# Side-chain choices in a minibinder for an AsnC/Lrp ligand binding domain protein

Target, a transcription regulator AsnC/Lrp ligand binding domain-containing protein: MKRKLYDGETVFGFSMAIGFALLSISPLHEKAVYETLNDKIPEIVEVHPLFGEFDILVKIECNDIDSIGDVVINKIRSTKGVLDTKTLIGTKSLSG

Starting minibinder, 63 residues: ASSRIVLEFLSTAFKSLARGPGTTREDLERVQRVAAWAREALRQGVMPSDVANRALDLLKDIA

Modelled complex:
């Protein structure tokens, strides 16, 4: 049971922190990056290919905002082949 | 990438920028104009990745 109850203020459901990251990937490591994003980083809930300046869009879900930053810095940016990231962090209220 | 995930991403980005410390009314108006443009571009069939990249470029001075 992983859902954290919102302390002091309860609406419908549970509060999760949501983040998104755009990734630029070395062509030489593209397969390995996809494997890592899909298999090794459980906080990444969606992986989407892009065509343009960025190569991948990921959706990240964590229990709190600080954990999203940790995932980007410590897990995503440290992955061999990830050349650059642009990250946005938000929260999703219990109501939606 | 689909229009859904790009719109969700941009919506999160716009809300984050609109709530940021130091966000001016001019910044907020720019965010709203870019959001309106992005929705219309997706409706007209612009590639979702192109919409995301252009929206971020248009807002890079704020973010």
């Amino acid at each position: 049971m992983k859902r954290k109850l919102y302390d002091g203020e309860t609406v419908f459901g549970f509060s999760m922190a949501i983040g998104f990251a755009l990734l630029s990937i070395s062509p030489l490591h593209e397969k390995a990056v996809y494997e890592t994003l899909n298999d090794k980083i459980p906080e990444i809930v969606e992986v989407h290919p892009l065509f343009g300046e960025f190569d991948i869009l990921v959706k990240i879900e964590c229990n709190d905002i600080d954990s999203i930053g940790d995932v980007v810095i410590n897990k995503i940016r440290s992955t061999k082949g990830v050349l650059d990231t642009k990250t946005l962090i938000g929260t999703k209220s219990l109501s939606g | 990438a689909s229009s859904r995930i790009v719109l969700e991403f941009l919506s999160t980005a716009f809300k984050s920028l609109a709530r940021g410390p130091g966000t001016t009314r001019e910044d907020l108006e720019r965010v709203q104009r870019v959001a309106a443009w992005a929705r219309e571009a997706l409706r007209q069939g612009v590639m979702p990745s192109d919409v995301a990249n252009r929206a971020l470029d248009l807002l890079k001075d704020i973010a």

The site lies mostly on the target's strands, which carry hydrophobic Phe20, Leu22, Leu57, Leu88 and Ile89 alongside polar Glu46, His48, Lys59, Lys86 and Thr91. A loop adds Leu50, Phe51 and Glu53, and a helix adds Ile65.

All structures and binding outcomes here are computed predictions, untested by experiment. Each round makes substitutions in the baseline, the best design so far, and is judged against it.

## Round 1: Ser16 to Phe and Ser49 to Lys

Claim: changing Ser16 to Phe in helix 1 and Ser49 to Lys in helix 3 improves predicted binding. Agree or disagree?

Result: Disagree; the variant is predicted to bind worse. Small hydroxyl side chains give way to an aromatic ring and a positive charge. Neither design can be placed reliably on the target, so contacts offer no explanation. The starting design remains the baseline.

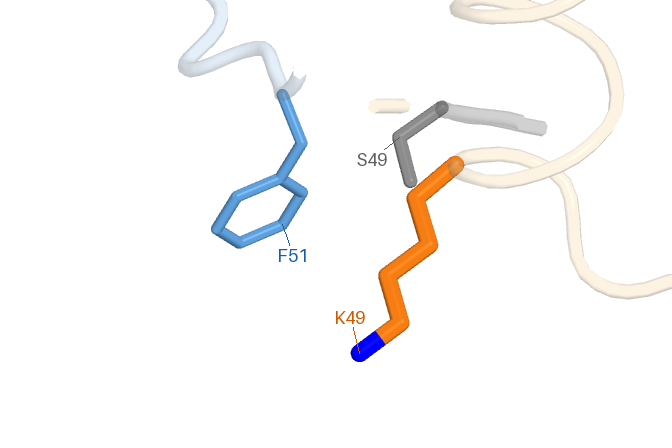
Ser49 to Lys near target Phe51, with the earlier binder overlaid on the new pose, the old side chain gray, the new one orange and the target blue. Only one of the repeated predictions is pictured each time, with dashes for its possible hydrogen bonds; the description keeps to bonds found in a majority of the models.

## Round 2: Ile5 to Leu and Phe9 to Asp

Is predicted binding impaired by Ile5 to Leu and Phe9 to Asp, both in helix 1?

Result: Yes, impaired, and both are dropped. Trading an aromatic ring for a carboxylate may remove useful hydrophobic surface, but the binding geometry is uncertain and neither substitution is tested alone.

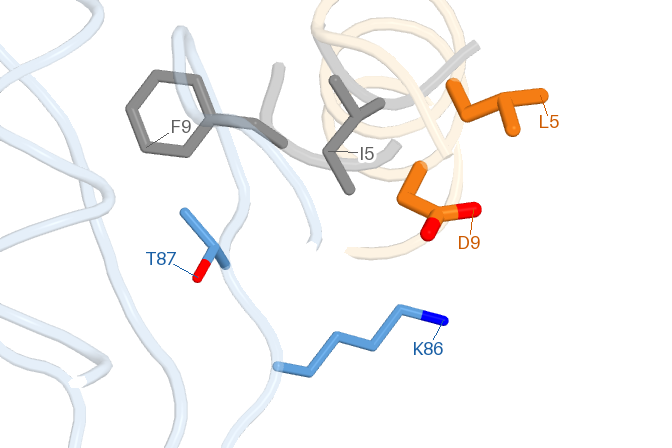
Ile5 to Leu and Phe9 to Asp near target Lys86 and Thr87, with the earlier binder overlaid on the new pose.

## Round 3: Glu8 to Lys and Ala13 to Lys

Do Glu8 to Lys and Ala13 to Lys render the binder less effective?

Result: Yes, it is predicted to be less effective, and the baseline stands. Helix 1 becomes more positive, but without a dependable model of the complex, the decline cannot be traced to any particular repulsion.

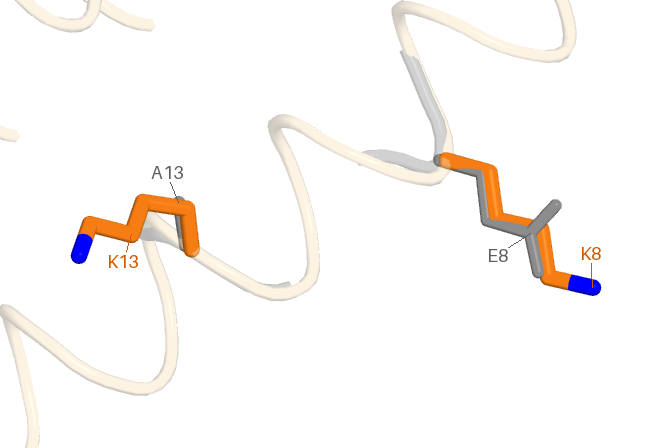
Glu8 to Lys and Ala13 to Lys, with the earlier binder overlaid on the new pose and no target residue near enough to draw.

## Round 4: Ala1 to Tyr and Glu8 to Trp

Which better describes the variant with Ala1 to Tyr and Glu8 to Trp: a stronger predicted binder than the baseline, or a weaker one?

Result: A weaker one, so it is set aside. With large rings at the N-terminus and in helix 1, the binder's placement is still unresolved, as is the cause of the decline.

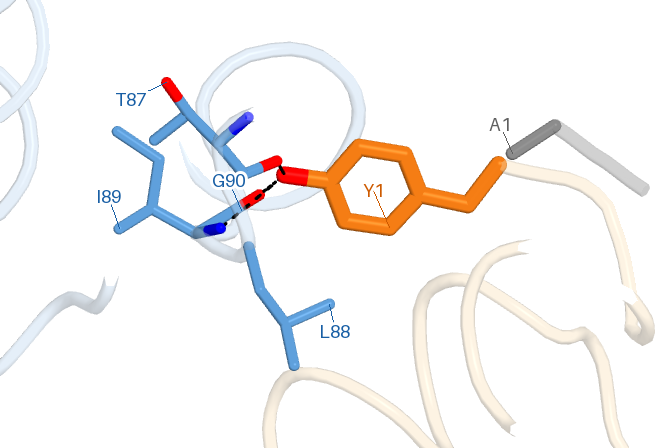
Ala1 to Tyr near target Thr87, Leu88, Ile89 and Gly90, with the earlier binder overlaid on the new pose.

## Round 5: Ile5 to Thr

Claim: the Ile5 to Thr variant is a better predicted binder than the baseline. Agree or disagree?

Result: Disagree; it is expected to bind worse, and Ile5 stays. Threonine keeps the branched shape but is smaller and more polar. This suggests that hydrophobic bulk matters at this helix 1 position, though there are no trustworthy contacts to confirm it.

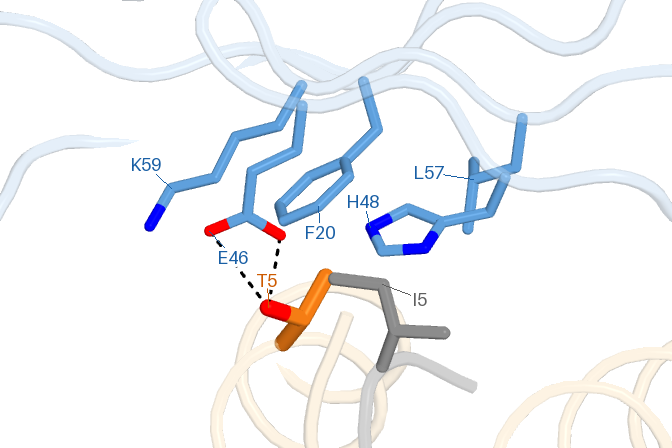
Ile5 to Thr with target Phe20, Glu46, His48, Leu57 and Lys59.

## Round 6: Ala1 to Met and Lys15 to Gln

Is binding impaired by Ala1 to Met and Lys15 to Gln?

Result: Not at all; predicted binding is greatly enhanced, and this variant becomes the baseline. The binder now takes a well-defined position. Its N-terminal Met1 rests against target His48, while Gln15 in helix 1 lies on target Gly90 and hydrogen bonds to Thr91, including its backbone.

Methionine offers flexible nonpolar reach, and glutamine's amide can both donate and accept hydrogen bonds. Either or both could account for the gain.

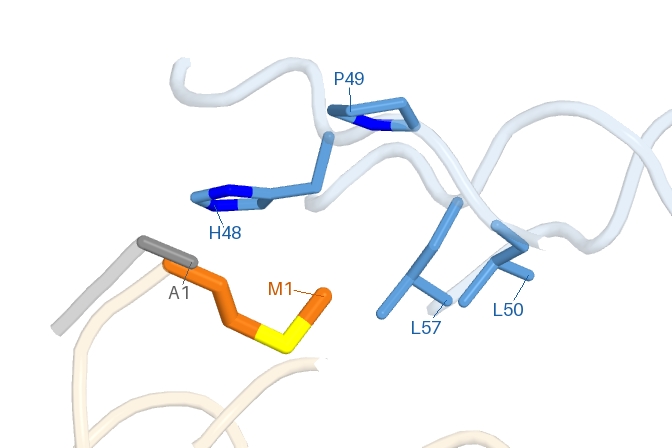
Ala1 to Met near target His48, Pro49, Leu50 and Leu57, with the earlier binder overlaid on the new pose.

## Round 7: Ala52 to Met

Does Ala52 to Met in helix 3 render the binder less effective?

Result: No, it is predicted to be far more effective, and Met52 is carried forward. Alanine makes no consistent contact, whereas methionine just grazes target Leu50 and Leu57. It may fill space beside these leucines or steady the binder's helices, but such light contact does not fully explain so large a gain.

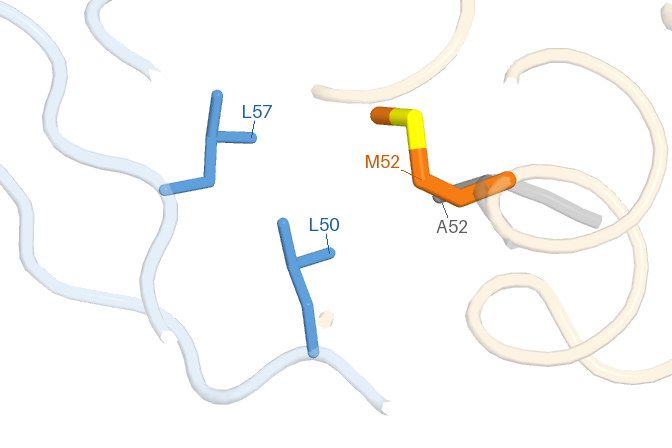
Ala52 to Met with target Leu50 and Leu57.

## Round 8: Gly20 to Arg and Ala63 to Phe

Do Gly20 to Arg in a loop and Ala63 to Phe at the C-terminus give a stronger predicted binder, or a weaker one?

Result: A stronger binder, and both join the baseline. Binder position 20 has no lasting target contact before or after. Ala63 makes a backbone hydrogen bond to target Lys86, while Phe63 instead settles against target Leu22 and Leu88. Binder Lys60 also gains a salt bridge to target Glu53. Covering leucines with an aromatic ring plausibly helps, but its effect cannot be separated from that of Arg20.

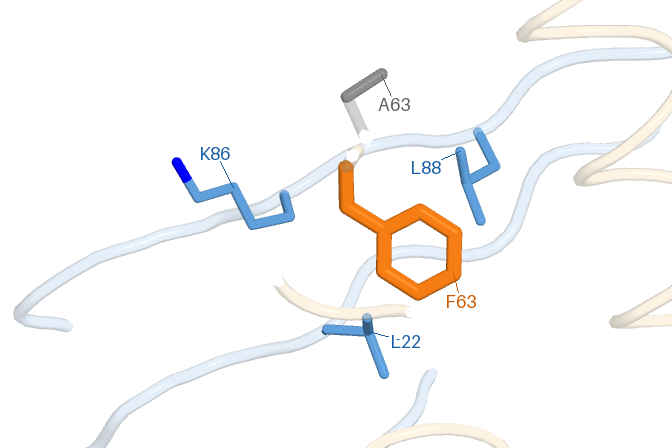
Ala63 to Phe with target Leu22, Lys86 and Leu88.

## Round 9: Ile5 to Lys and Ala13 to Arg

Claim: Ile5 to Lys with Ala13 to Arg improves predicted binding. Agree or disagree?

Result: Disagree; it is computed to bind far worse and is discarded. In the baseline, Ile5 leans on target Glu46 and His48, and Ala13 sits against target Leu88. The variant no longer has a reliable placement. Long, charged side chains probably suit these packing positions poorly, though each one's share is unknown.

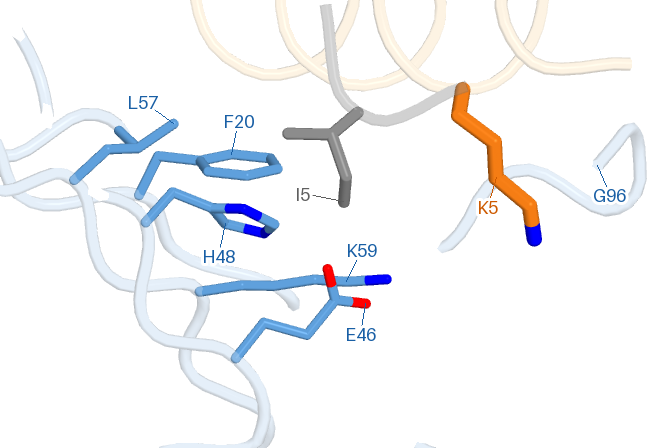
Ile5 to Lys near target Phe20, Glu46, His48, Leu57 and Lys59, with the variant overlaid on the earlier pose.

## Round 10: Thr12 to Trp

Is predicted binding impaired by Thr12 to Trp in helix 1?

Result: Yes, impaired, so Thr12 stays. Threonine fits against target Phe20, Leu88 and Ile89. Tryptophan keeps those partners, reaches target Gly19 and hydrogen bonds to the backbone of Ile18. Binder Leu17 and Phe63 also gain contact with target Leu88 and Lys86, respectively.

However, binder Ile5 loses target Glu46, and Phe9 loses target Leu22 and Leu88. The bulky indole seems to disturb packing that is worth more than the contacts it adds.

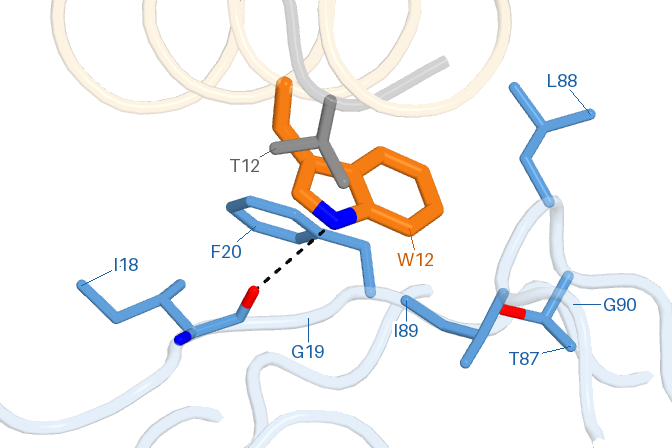
Thr12 to Trp with target Ile18, Gly19, Phe20 and Thr87 through Gly90.

## Round 11: Asn53 to Trp

Does Asn53 to Trp in helix 3 render the binder less effective?

Result: No; it is predicted to be about equally effective, and the baseline keeps Asn53. Asparagine touches target Phe51 and hydrogen bonds to its backbone, while tryptophan retains only the packing. The larger ring may offset the lost bond, or that bond may contribute little.

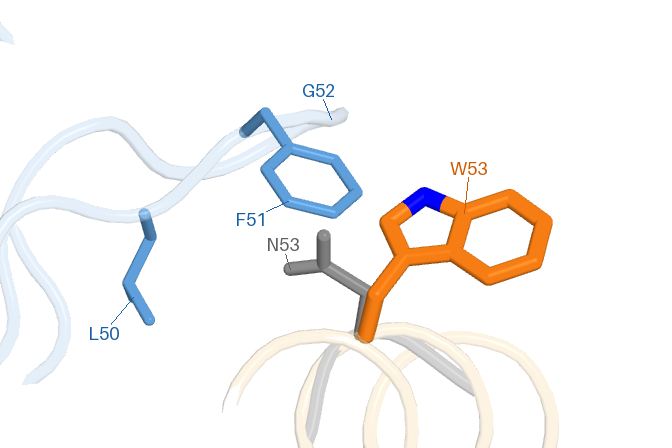
Asn53 to Trp with target Leu50, Phe51 and Gly52.

## Round 12: Arg19 to Ala

Which better describes the Arg19 to Ala variant: a stronger predicted binder, or a weaker one?

Result: Neither; modelled binding is roughly equivalent, and Arg19 remains. From helix 1, arginine reaches target Ile65 and hydrogen bonds to the backbone of Ile89. Alanine gives up these contacts at no apparent cost, perhaps because their benefit barely repays the price of immobilizing and desolvating a long, charged side chain.

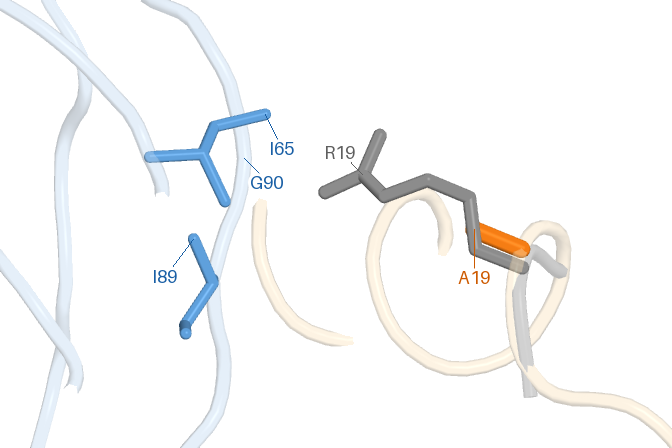
Arg19 to Ala with target Ile65, Ile89 and Gly90.

## Round 13: Ala13 to Tyr and Arg19 to Met

Claim: Ala13 to Tyr with Arg19 to Met makes a better predicted binder. Agree or disagree?

Result: Disagree; it is expected to bind far worse, and neither is kept. Tyr13 still meets target Leu88, Met19 only brushes target Ile89, and binder Lys60 loses its salt bridge to target Glu53. Since position 19 tolerates alanine, crowding by tyrosine at position 13 is the likelier cause, although methionine is not tested separately.

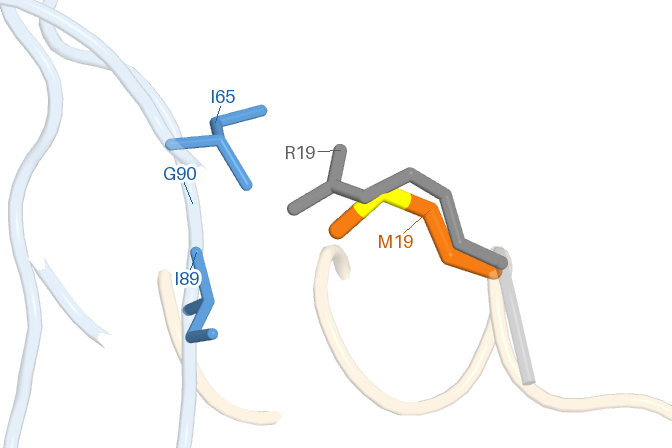
Arg19 to Met with target Ile65, Ile89 and Gly90.

## Round 14: Met1 to His

Is predicted binding impaired by Met1 to His at the N-terminus?

Result: Yes, impaired, and Met1 is retained. Histidine still lies against target His48 and adds a hydrogen bond to the backbone of Pro49, while binder Ile5 trades target Glu46 for Phe20. A flexible, nonpolar chain may fit here better than a rigid, polar ring, but the contacts alone do not settle why.

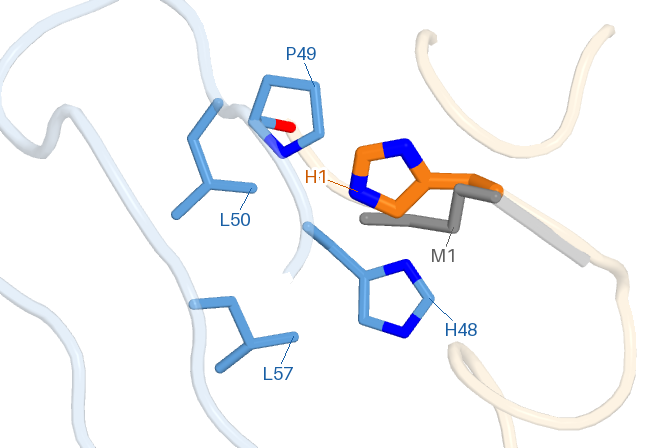
Met1 to His with target His48, Pro49, Leu50 and Leu57.

## Round 15: Phe9 to Tyr and Asn53 to Glu

Do Phe9 to Tyr and Asn53 to Glu render the binder less effective?

Result: Yes, it is predicted to be less effective, so the baseline holds. Phe9 nestles among target Phe20, Leu22, Leu57 and Leu88, whereas Tyr9 loses Leu22. The binder's new Glu53 still touches target Phe51 and hydrogen bonds to the backbones of Phe51 and Gly52.

Elsewhere, binder Ser16 stops packing against target Ile89, Phe63 leaves target Leu22, and the Lys60 salt bridge disappears. A hydroxyl may be unwelcome in this hydrophobic patch, though the added charge could also contribute.

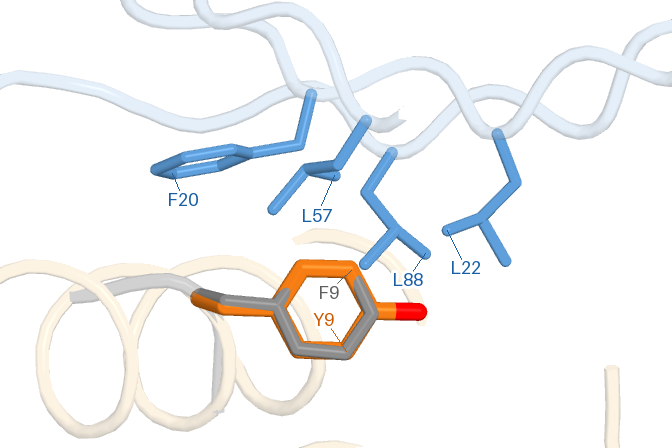
Phe9 to Tyr with target Phe20, Leu22, Leu57 and Leu88.

## Round 16: Ser16 to Phe and Met52 to Ile

Is the variant with Ser16 to Phe and Met52 to Ile a stronger predicted binder than the baseline, or a weaker one?

Result: A weaker one, and it is not adopted. Ser16 sits against target Leu88 and Ile89, bonding to the Ile89 backbone through its hydroxyl and its own backbone. Phe16 keeps the packing without the hydrogen bonds, and binder Ala13 loses target Leu88. Ile52, like methionine, only skims target Leu50 and Leu57. The ring may hold helix 1 away from the strand, but Ile52 could share responsibility.

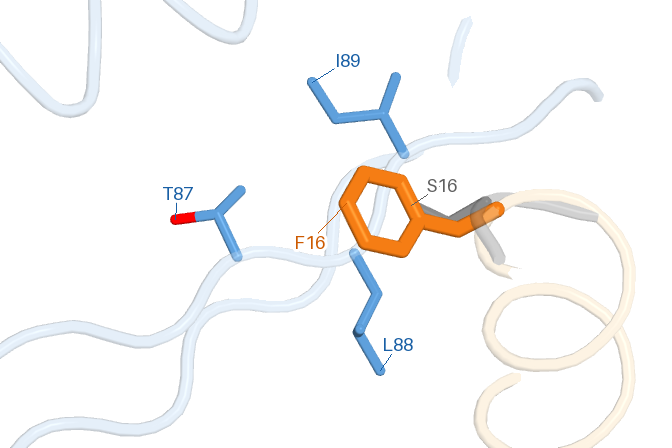
Ser16 to Phe with target Thr87, Leu88 and Ile89.

## The resulting design

The best design overall comes from round 8 and is predicted to bind far better than the start, with a confidently modelled interface. It carries Ala1 to Met, Lys15 to Gln, Gly20 to Arg, Ala52 to Met and Ala63 to Phe.

Final sequence: MSSRIVLEFLSTAFQSLARRPGTTREDLERVQRVAAWAREALRQGVMPSDVMNRALDLLKDIF

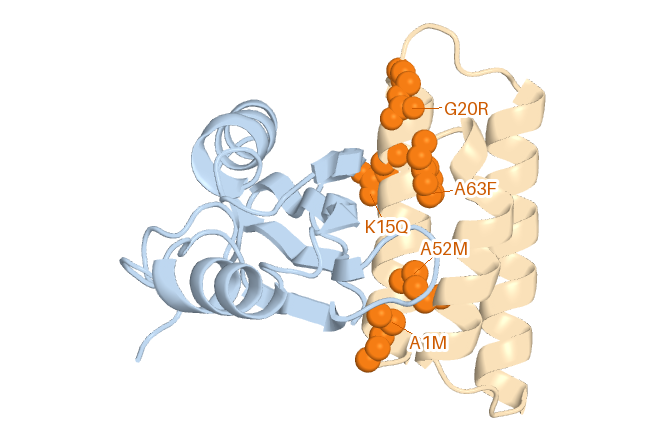
The whole final complex, with the target pale blue, the binder pale orange and side chains that differ from the start as orange spheres.

## What this target wants from a binder

The predictions favor hydrophobic coverage of the target's strands. Binder Phe9 sits among target Phe20, Leu22, Leu57 and Leu88, with binder Leu56 and Phe63 extending the cover and Met1 and Ile5 meeting target His48. Methionine is strongly preferred to alanine at binder position 52, despite its light contact.

Along target Leu88 and Ile89, the models favor compact side chains: Thr12, Ala13 and Ser16. Polar contacts complete the interface, with binder Ser16 and Gln15 hydrogen bonding to target Ile89 and Thr91, and binder Glu8 and Lys60 pairing with target Lys59 and Glu53. Binder positions 19 and 53 are more forgiving, accepting alanine and tryptophan, respectively.

The predictions argue against threonine at binder position 5, tryptophan at 12 and histidine in place of Met1. Less directly, paired substitutions caution against charge at 5, polar groups at 9 and bulk at 13 or 16. An added hydrogen bond or a larger side chain is best judged by what it does to the packing around it.